Designing an antibody Fv against an alphaproteobacterial HMA domain

The starting design is an antibody Fv set against a helix, several strands and nearby loops of an HMA domain-containing protein from Alphaproteobacteria. All structures and binding outcomes here come from computation, not experiment.

Target sequence: MKKFKNAILMTTLLIGLSLTSNMAFANTPSQALVTVNGLVCDFCARALDKVFTKQEAVEDIDVNLDTKLITIDFKPEQSLEEEKIKELITDSGYDVVDVEFKE

Starting design: VH: EVQLVQSGAEVKKPGDSLKISCKGSGYSFFTHWIGWVRQKPGKGLEWMGIIKPLRDETRYSPSSLGQVSISVDKSISTAYLQWSSLKASDTAMYYCARLERPPGSRNRGYTMFYWGQGTLVTVSS VL: QSVLTQPPSVSAAPGQKVTISCSGSNSNIGRNGVSWYQQLPETAPKLLIYENNQRPSGIPDRFSGSKSGTSATLGITGLQTGDEADYYCGTSGKSRYQQVFGTGTKVTVL

Numbering runs sequentially along each chain. H: and L: mark the binder's heavy and light chains, and unprefixed residues belong to the target.

At the outset, CDR-H1 rests against loop residue Leu65 and the helix at Asp42 and Arg46. CDR-H2 covers the same helix around Ala45 and Asp49. CDR-H3 and CDR-L3 bring arginines and tyrosines to the acidic strand residues Glu59, Asp60 and Asp73. Each candidate is made from the running best and compared with it.

1. State how the substitutions H:Asn107Gly, H:Arg108Ile and L:Arg96Tyr alter the interaction with the target. Prediction: they leave it about the same, and are not kept. Both arginines give up salt bridges to Glu59, and L:Arg96 also those to Asp60 and Asp73, while L:Tyr97 loses its hydrogen bond to Asp60. The new tyrosine packs on Asp60, H:Gly107 makes a backbone hydrogen bond to Gln31, and H:Tyr110 reaches Asp62. These gains may offset the lost charge pairs.

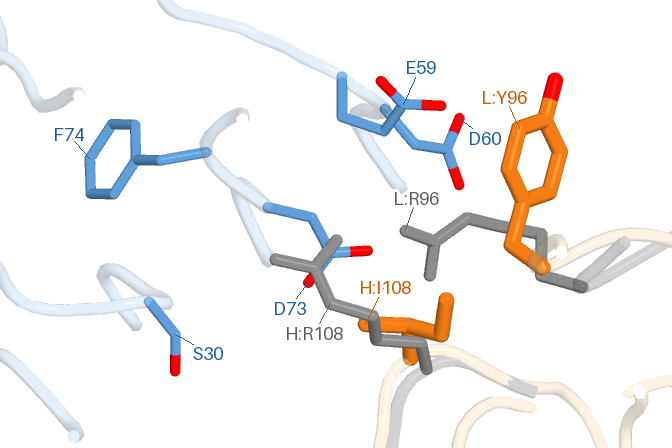
L:Arg96Tyr and H:Arg108Ile near Glu59, Asp60 and Asp73, with old side chains gray, new ones orange and target residues blue. These views use one predicted model apiece and draw its polar contacts as dashes; only those that persist from model to model count as bonds in the text.

2. If H:Tyr27Gln, H:Glu100Pro and H:Ser105Tyr were adopted, would they be worth keeping? Prediction: no, binding declines sharply. The model cannot place this candidate reliably. H:Tyr27 and H:Ser105 only graze the target, whereas H:Glu100 hydrogen-bonds to Asn64. Proline cannot supply that side-chain bond and may distort CDR-H3, though any of the three could be responsible.

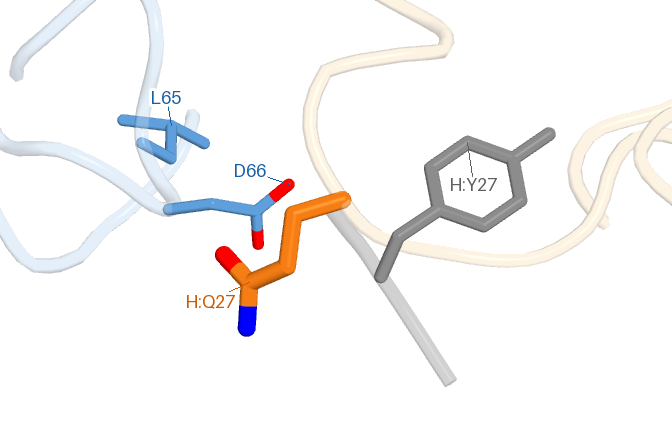
H:Tyr27Gln beside Leu65 and Asp66.

3. Does the variant with H:Leu54Trp, H:Arg101Gln and H:Tyr110Lys represent an improvement? Prediction: no, a large regression, with no dependable pose. The substitutions remove a leucine lying on the helix, an arginine paired with Asp60 and Asp73, and a tyrosine hydrogen-bonded to Asp60. Disturbing helix and strand contacts together may be too much.

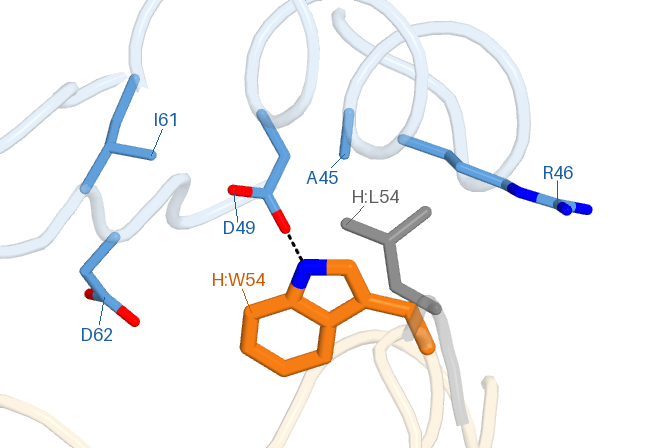
H:Leu54Trp near Ala45, Arg46 and Asp49.

4. Does H:Leu54Phe help or hurt? Prediction: it hurts, so leucine stays. In CDR-H2, leucine packs against Ala45, Arg46 and Asp49; phenylalanine keeps the latter pair but loses Ala45. H:Glu100 also ends up near the like-charged Asp66. A rigid ring probably fits this helix surface less closely than a branched aliphatic chain.

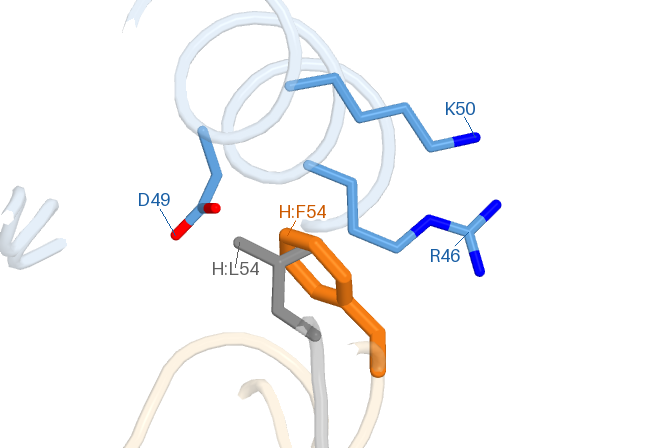
H:Leu54Phe near Arg46, Asp49 and Lys50, with the old binder laid onto the new pose.

5. State how H:Tyr27Phe, H:Thr31Ser and H:Arg101Lys alter the interaction. Prediction: it is enhanced, and this candidate becomes the running best. H:Phe27 still only brushes Asp66, and H:Ser31 still packs on Leu65. H:Lys101 keeps the Asp73 salt bridge and the Asp62 packing, drops Asp60 and adds Thr71. Elsewhere, H:Lys52 switches from Asp49 to Asp62, and H:Arg98 loses its bridge to Asp66. This reshuffle neither clearly explains the gain nor singles out one substitution.

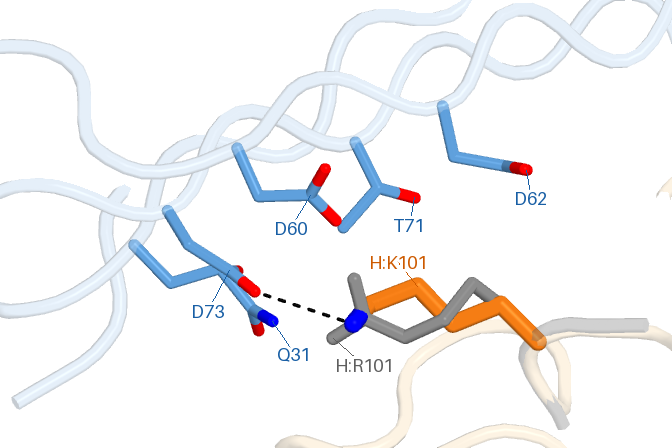
H:Arg101Lys among Asp60, Asp62, Thr71 and Asp73.

6. If H:Glu100Lys, H:Ser105Asn and L:Tyr97Arg were adopted, would they be worth keeping? Prediction: no, binding declines steeply, and the pose becomes uncertain. The two heavy-chain residues have only glancing contacts in the running best, but L:Tyr97 both packs on and hydrogen-bonds to Asp60. Added positive charge is apparently not enough, even facing an acidic surface.

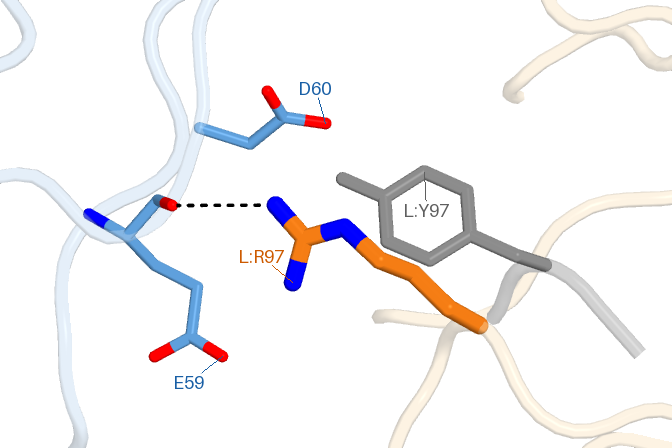
L:Tyr97Arg beside Glu59 and Asp60.

7. Does the H:Pro103Tyr variant represent an improvement? Prediction: no, binding is about the same, and proline stays for this round. The CDR-H3 proline has no stable target contact, while tyrosine lies against Leu33 and Leu69. An aromatic ring suits these nonpolar strand residues, but the contacts do not show why it brings no gain.

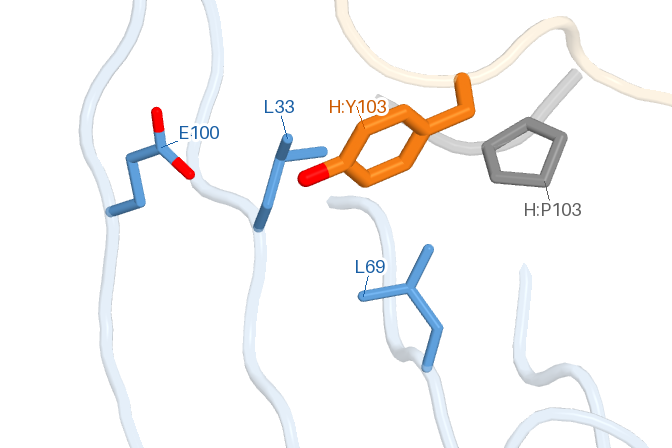
H:Pro103Tyr near Leu33, Leu69 and Glu100.

8. Do H:Phe30His, H:Leu54Glu and H:Arg55Thr help or hurt? Prediction: they hurt badly, leaving no credible pose. All three original residues touch the helix: H:Phe30 at Asp42 and Arg46, H:Leu54 at Ala45, Arg46 and Asp49, and H:Arg55 at Asp49. Making the two hydrophobic residues polar, with one now an acid near Asp49, could account for this, but the effects are not separated.

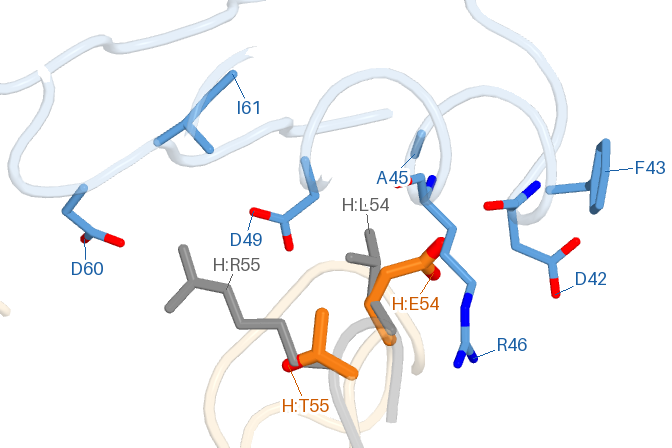
H:Leu54Glu and H:Arg55Thr near Ala45, Arg46, Asp49 and Asp60.

9. State how H:Ser31Val, H:Lys101Tyr and L:Arg96His alter the interaction. Prediction: it is greatly diminished. H:Tyr101 and L:His96 offer Asp73 hydrogen bonds in place of salt bridges, and the light-chain bridge to Glu59 disappears. CDR-H1 also shifts: H:Val31 meets Ala45 and Arg46 instead of Leu65, H:Ser28 trades Asp66 for Asp42, and H:Phe30 leaves Asp42. Either the lost charge at Asp73 or the displaced loop could be the cause.

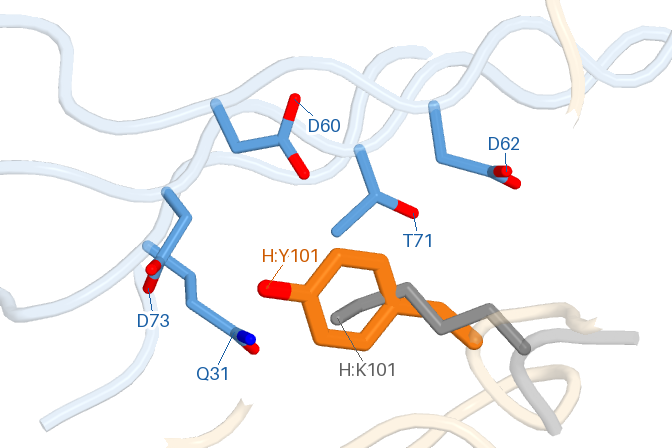
H:Lys101Tyr among Asp60, Asp62, Thr71 and Asp73.

10. If H:Arg55Thr were adopted alone, would it be worth keeping? Prediction: yes, binding improves greatly, giving a new running best. The arginine forms salt bridges to Asp49 and Asp60 and a hydrogen bond to the Ile61 backbone, whereas threonine hardly reaches Asp49. CDR-H1 rearranges, however: H:Phe30 leaves Arg46 for Val40 and Cys41, H:Ser28 gains a hydrogen bond to Asp66, and both H:Ser28 and H:Ser31 stop packing on Leu65. The long arginine may have been holding the binder away from a better fit. The failure of candidate 8 therefore probably comes from its other substitutions.

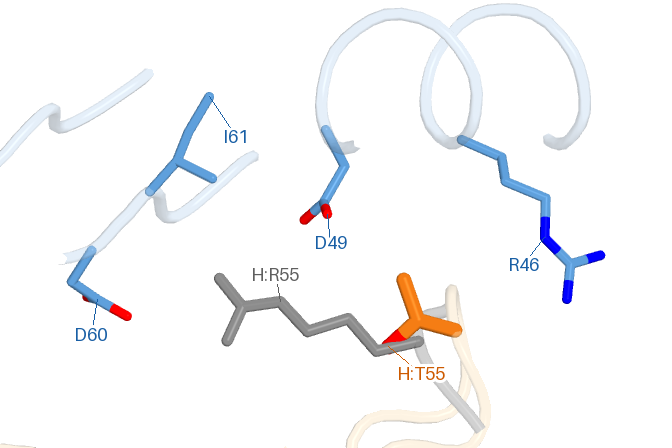
H:Arg55Thr near Asp49, Asp60 and Ile61.

11. Does the L:Tyr97Met variant represent an improvement? Prediction: no, a regression. The CDR-L3 tyrosine packs on Asp60 and hydrogen-bonds to it, while methionine, with neither ring nor hydroxyl, scarcely meets it. A new hydrogen bond from H:Tyr110 to Asp62 does not appear to compensate, so tyrosine stays.

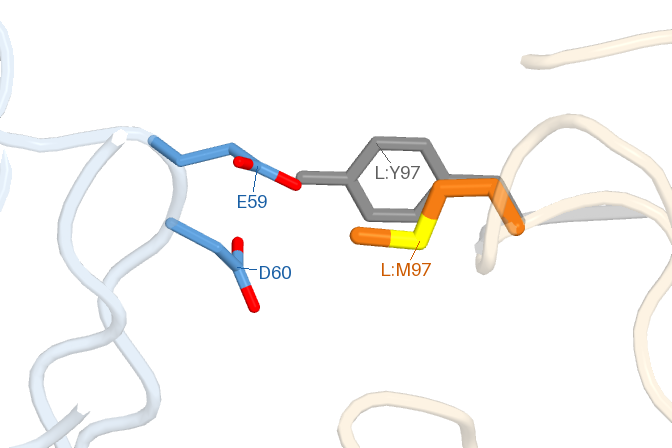
L:Tyr97Met beside Glu59 and Asp60.

12. Do H:Ser28Leu, H:Phe30Asp and H:Gly104Ser help or hurt? Prediction: they hurt severely, and no trustworthy pose emerges. In the running best, H:Ser28 hydrogen-bonds to Asp66, H:Gly104 skims Leu33 and Lys102, and H:Phe30 nestles among Val40, Cys41, Asp42, Ala45 and Leu65. Aspartate at H:30 is the leading suspect, since it would put a negative charge on a largely nonpolar patch beside Asp42.

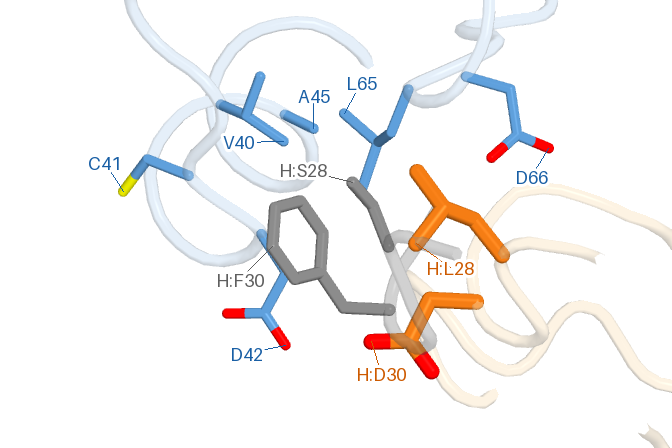
H:Phe30Asp and H:Ser28Leu near Val40, Asp42, Leu65 and Asp66.

13. State how H:Ser28Lys, H:Leu54Trp and H:Thr55Glu alter the interaction. Prediction: it is much diminished, with the binder's placement unresolved. The candidate replaces the serine bonded to Asp66, enlarges the leucine on the helix and puts an acid near Asp49. Crowding and charge repulsion are both plausible, and the first would agree with the H:Leu54Phe result.

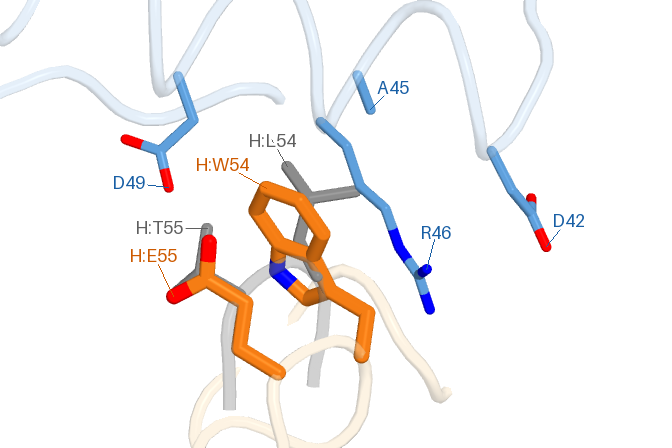
H:Leu54Trp and H:Thr55Glu near Ala45, Arg46 and Asp49.

14. If H:Ser28Leu, H:Pro103Tyr and H:Arg106Ser were adopted, would they be worth keeping? Prediction: yes, binding improves, and all three enter the running best. H:Leu28 loses the serine's side-chain hydrogen bond to Asp66 but keeps the backbone one, and packs on Val40, Leu65 and Asp66. H:Tyr103 touches Leu69, as the proline does by this stage. H:Ser106 gives up the arginine's contacts with Glu103, and H:Phe30 lets go of Cys41. The leucine's nonpolar packing is a likely source of the gain, though it is not tested alone.

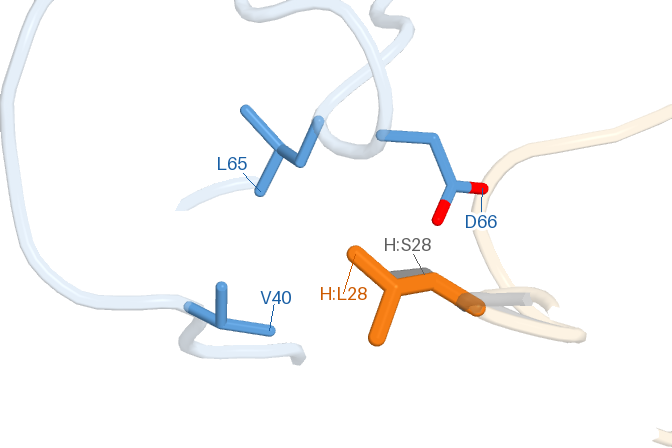
H:Ser28Leu beside Val40, Leu65 and Asp66.

15. Does the variant with H:Ser105Ala, H:Ser106Gln and H:Tyr110Lys represent an improvement? Prediction: no, a large regression. H:Tyr110 hydrogen-bonds to Asp60 and lies across Asp60 and Asp62; lysine, despite its complementary charge, only grazes Asp62. H:Lys101 loses a salt bridge to Asp60 too, H:Ala105 lacks the serine's backbone bond to Gln31, and H:106 stays out of steady contact. The weakened hold on Asp60 probably matters most, and a new bond from H:Arg108 to the Ser30 backbone does not rescue it.

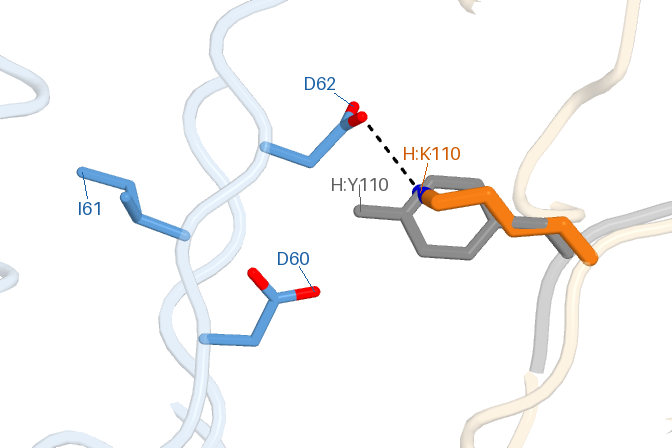
H:Tyr110Lys beside Asp60, Ile61 and Asp62.

16. Does H:His32Thr help or hurt? Prediction: it hurts, so histidine stays. This CDR-H1 histidine hydrogen-bonds to Asp66, which the shorter threonine seems unable to reach. The neighbouring H:Ser31 also loses its bond to the Val63 backbone. H:Arg98 regains a salt bridge to Asp66, but that appears to be a poor exchange.

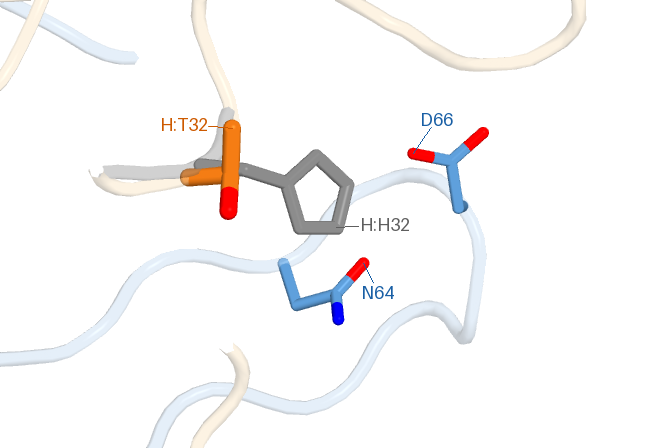
H:His32Thr near Asn64 and Asp66.

17. State how H:Phe30Leu alters the interaction. Prediction: it is greatly diminished, and phenylalanine stays. The ring spans Val40, Asp42 and Leu65, while leucine reaches only Asp42. Framework residue H:Lys74 also loses its salt bridge to Asp42. Hydrophobicity alone seems insufficient here; the site probably needs the ring's size and shape.

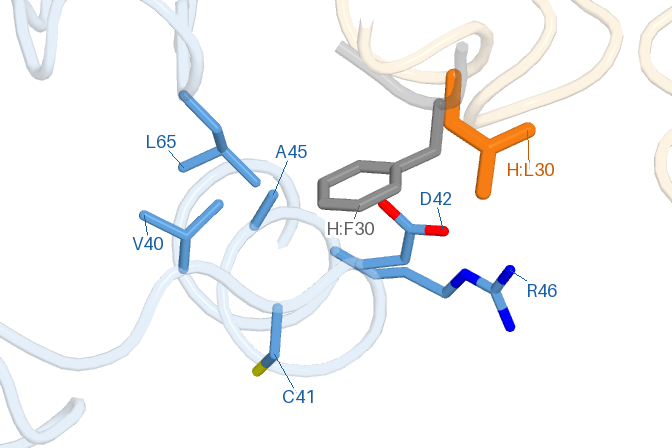
H:Phe30Leu near Val40, Asp42 and Leu65.

The overall best is candidate 14, which has a confidently modelled interface and is predicted to bind far better than the start. It carries H:Tyr27Phe, H:Ser28Leu, H:Thr31Ser, H:Arg55Thr, H:Arg101Lys, H:Pro103Tyr and H:Arg106Ser, with the light chain unchanged.

Final design: VH: EVQLVQSGAEVKKPGDSLKISCKGSGFLFFSHWIGWVRQKPGKGLEWMGIIKPLTDETRYSPSSLGQVSISVDKSISTAYLQWSSLKASDTAMYYCARLEKPYGSSNRGYTMFYWGQGTLVTVSS VL: QSVLTQPPSVSAAPGQKVTISCSGSNSNIGRNGVSWYQQLPETAPKLLIYENNQRPSGIPDRFSGSKSGTSATLGITGLQTGDEADYYCGTSGKSRYQQVFGTGTKVTVL

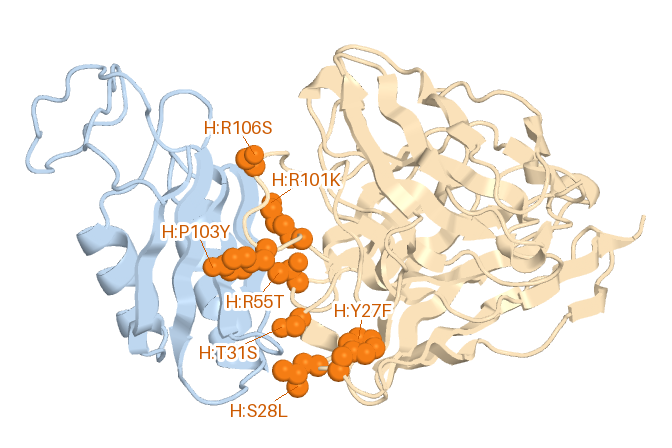
The whole final complex, with the target pale blue, the binder pale orange and side chains that differ from the start as orange spheres.

What the predictions favor on this target is close nonpolar packing on its loops and helix, together with well-placed polar partners for its acids. The Val40 and Leu65 patch favors phenylalanine at H:30 and accommodates leucine at H:28, while Asp66 favors the reach of histidine at H:32. Along the helix, the preference is for leucine at H:54 and a small, neutral threonine at H:55.

On the strands, Asp60 favors tyrosine at L:97 and probably at H:110, each offering a ring and a hydroxyl. The best design also keeps lysine at H:101 for Asp60 and Asp73. Its arginines at H:108 and L:96 meet Glu59, though they can be replaced at little predicted cost in one combination.

The predictions argue against a smaller side chain at H:30 or H:32, an aromatic at H:54 and arginine at H:55. With less certainty, because they appear only in combinations, they also disfavor acids at H:30, H:54 or H:55, replacing H:Glu100, and trading the Asp60 tyrosines for basic residues. Even on this acidic surface, fit appears to matter more than added positive charge.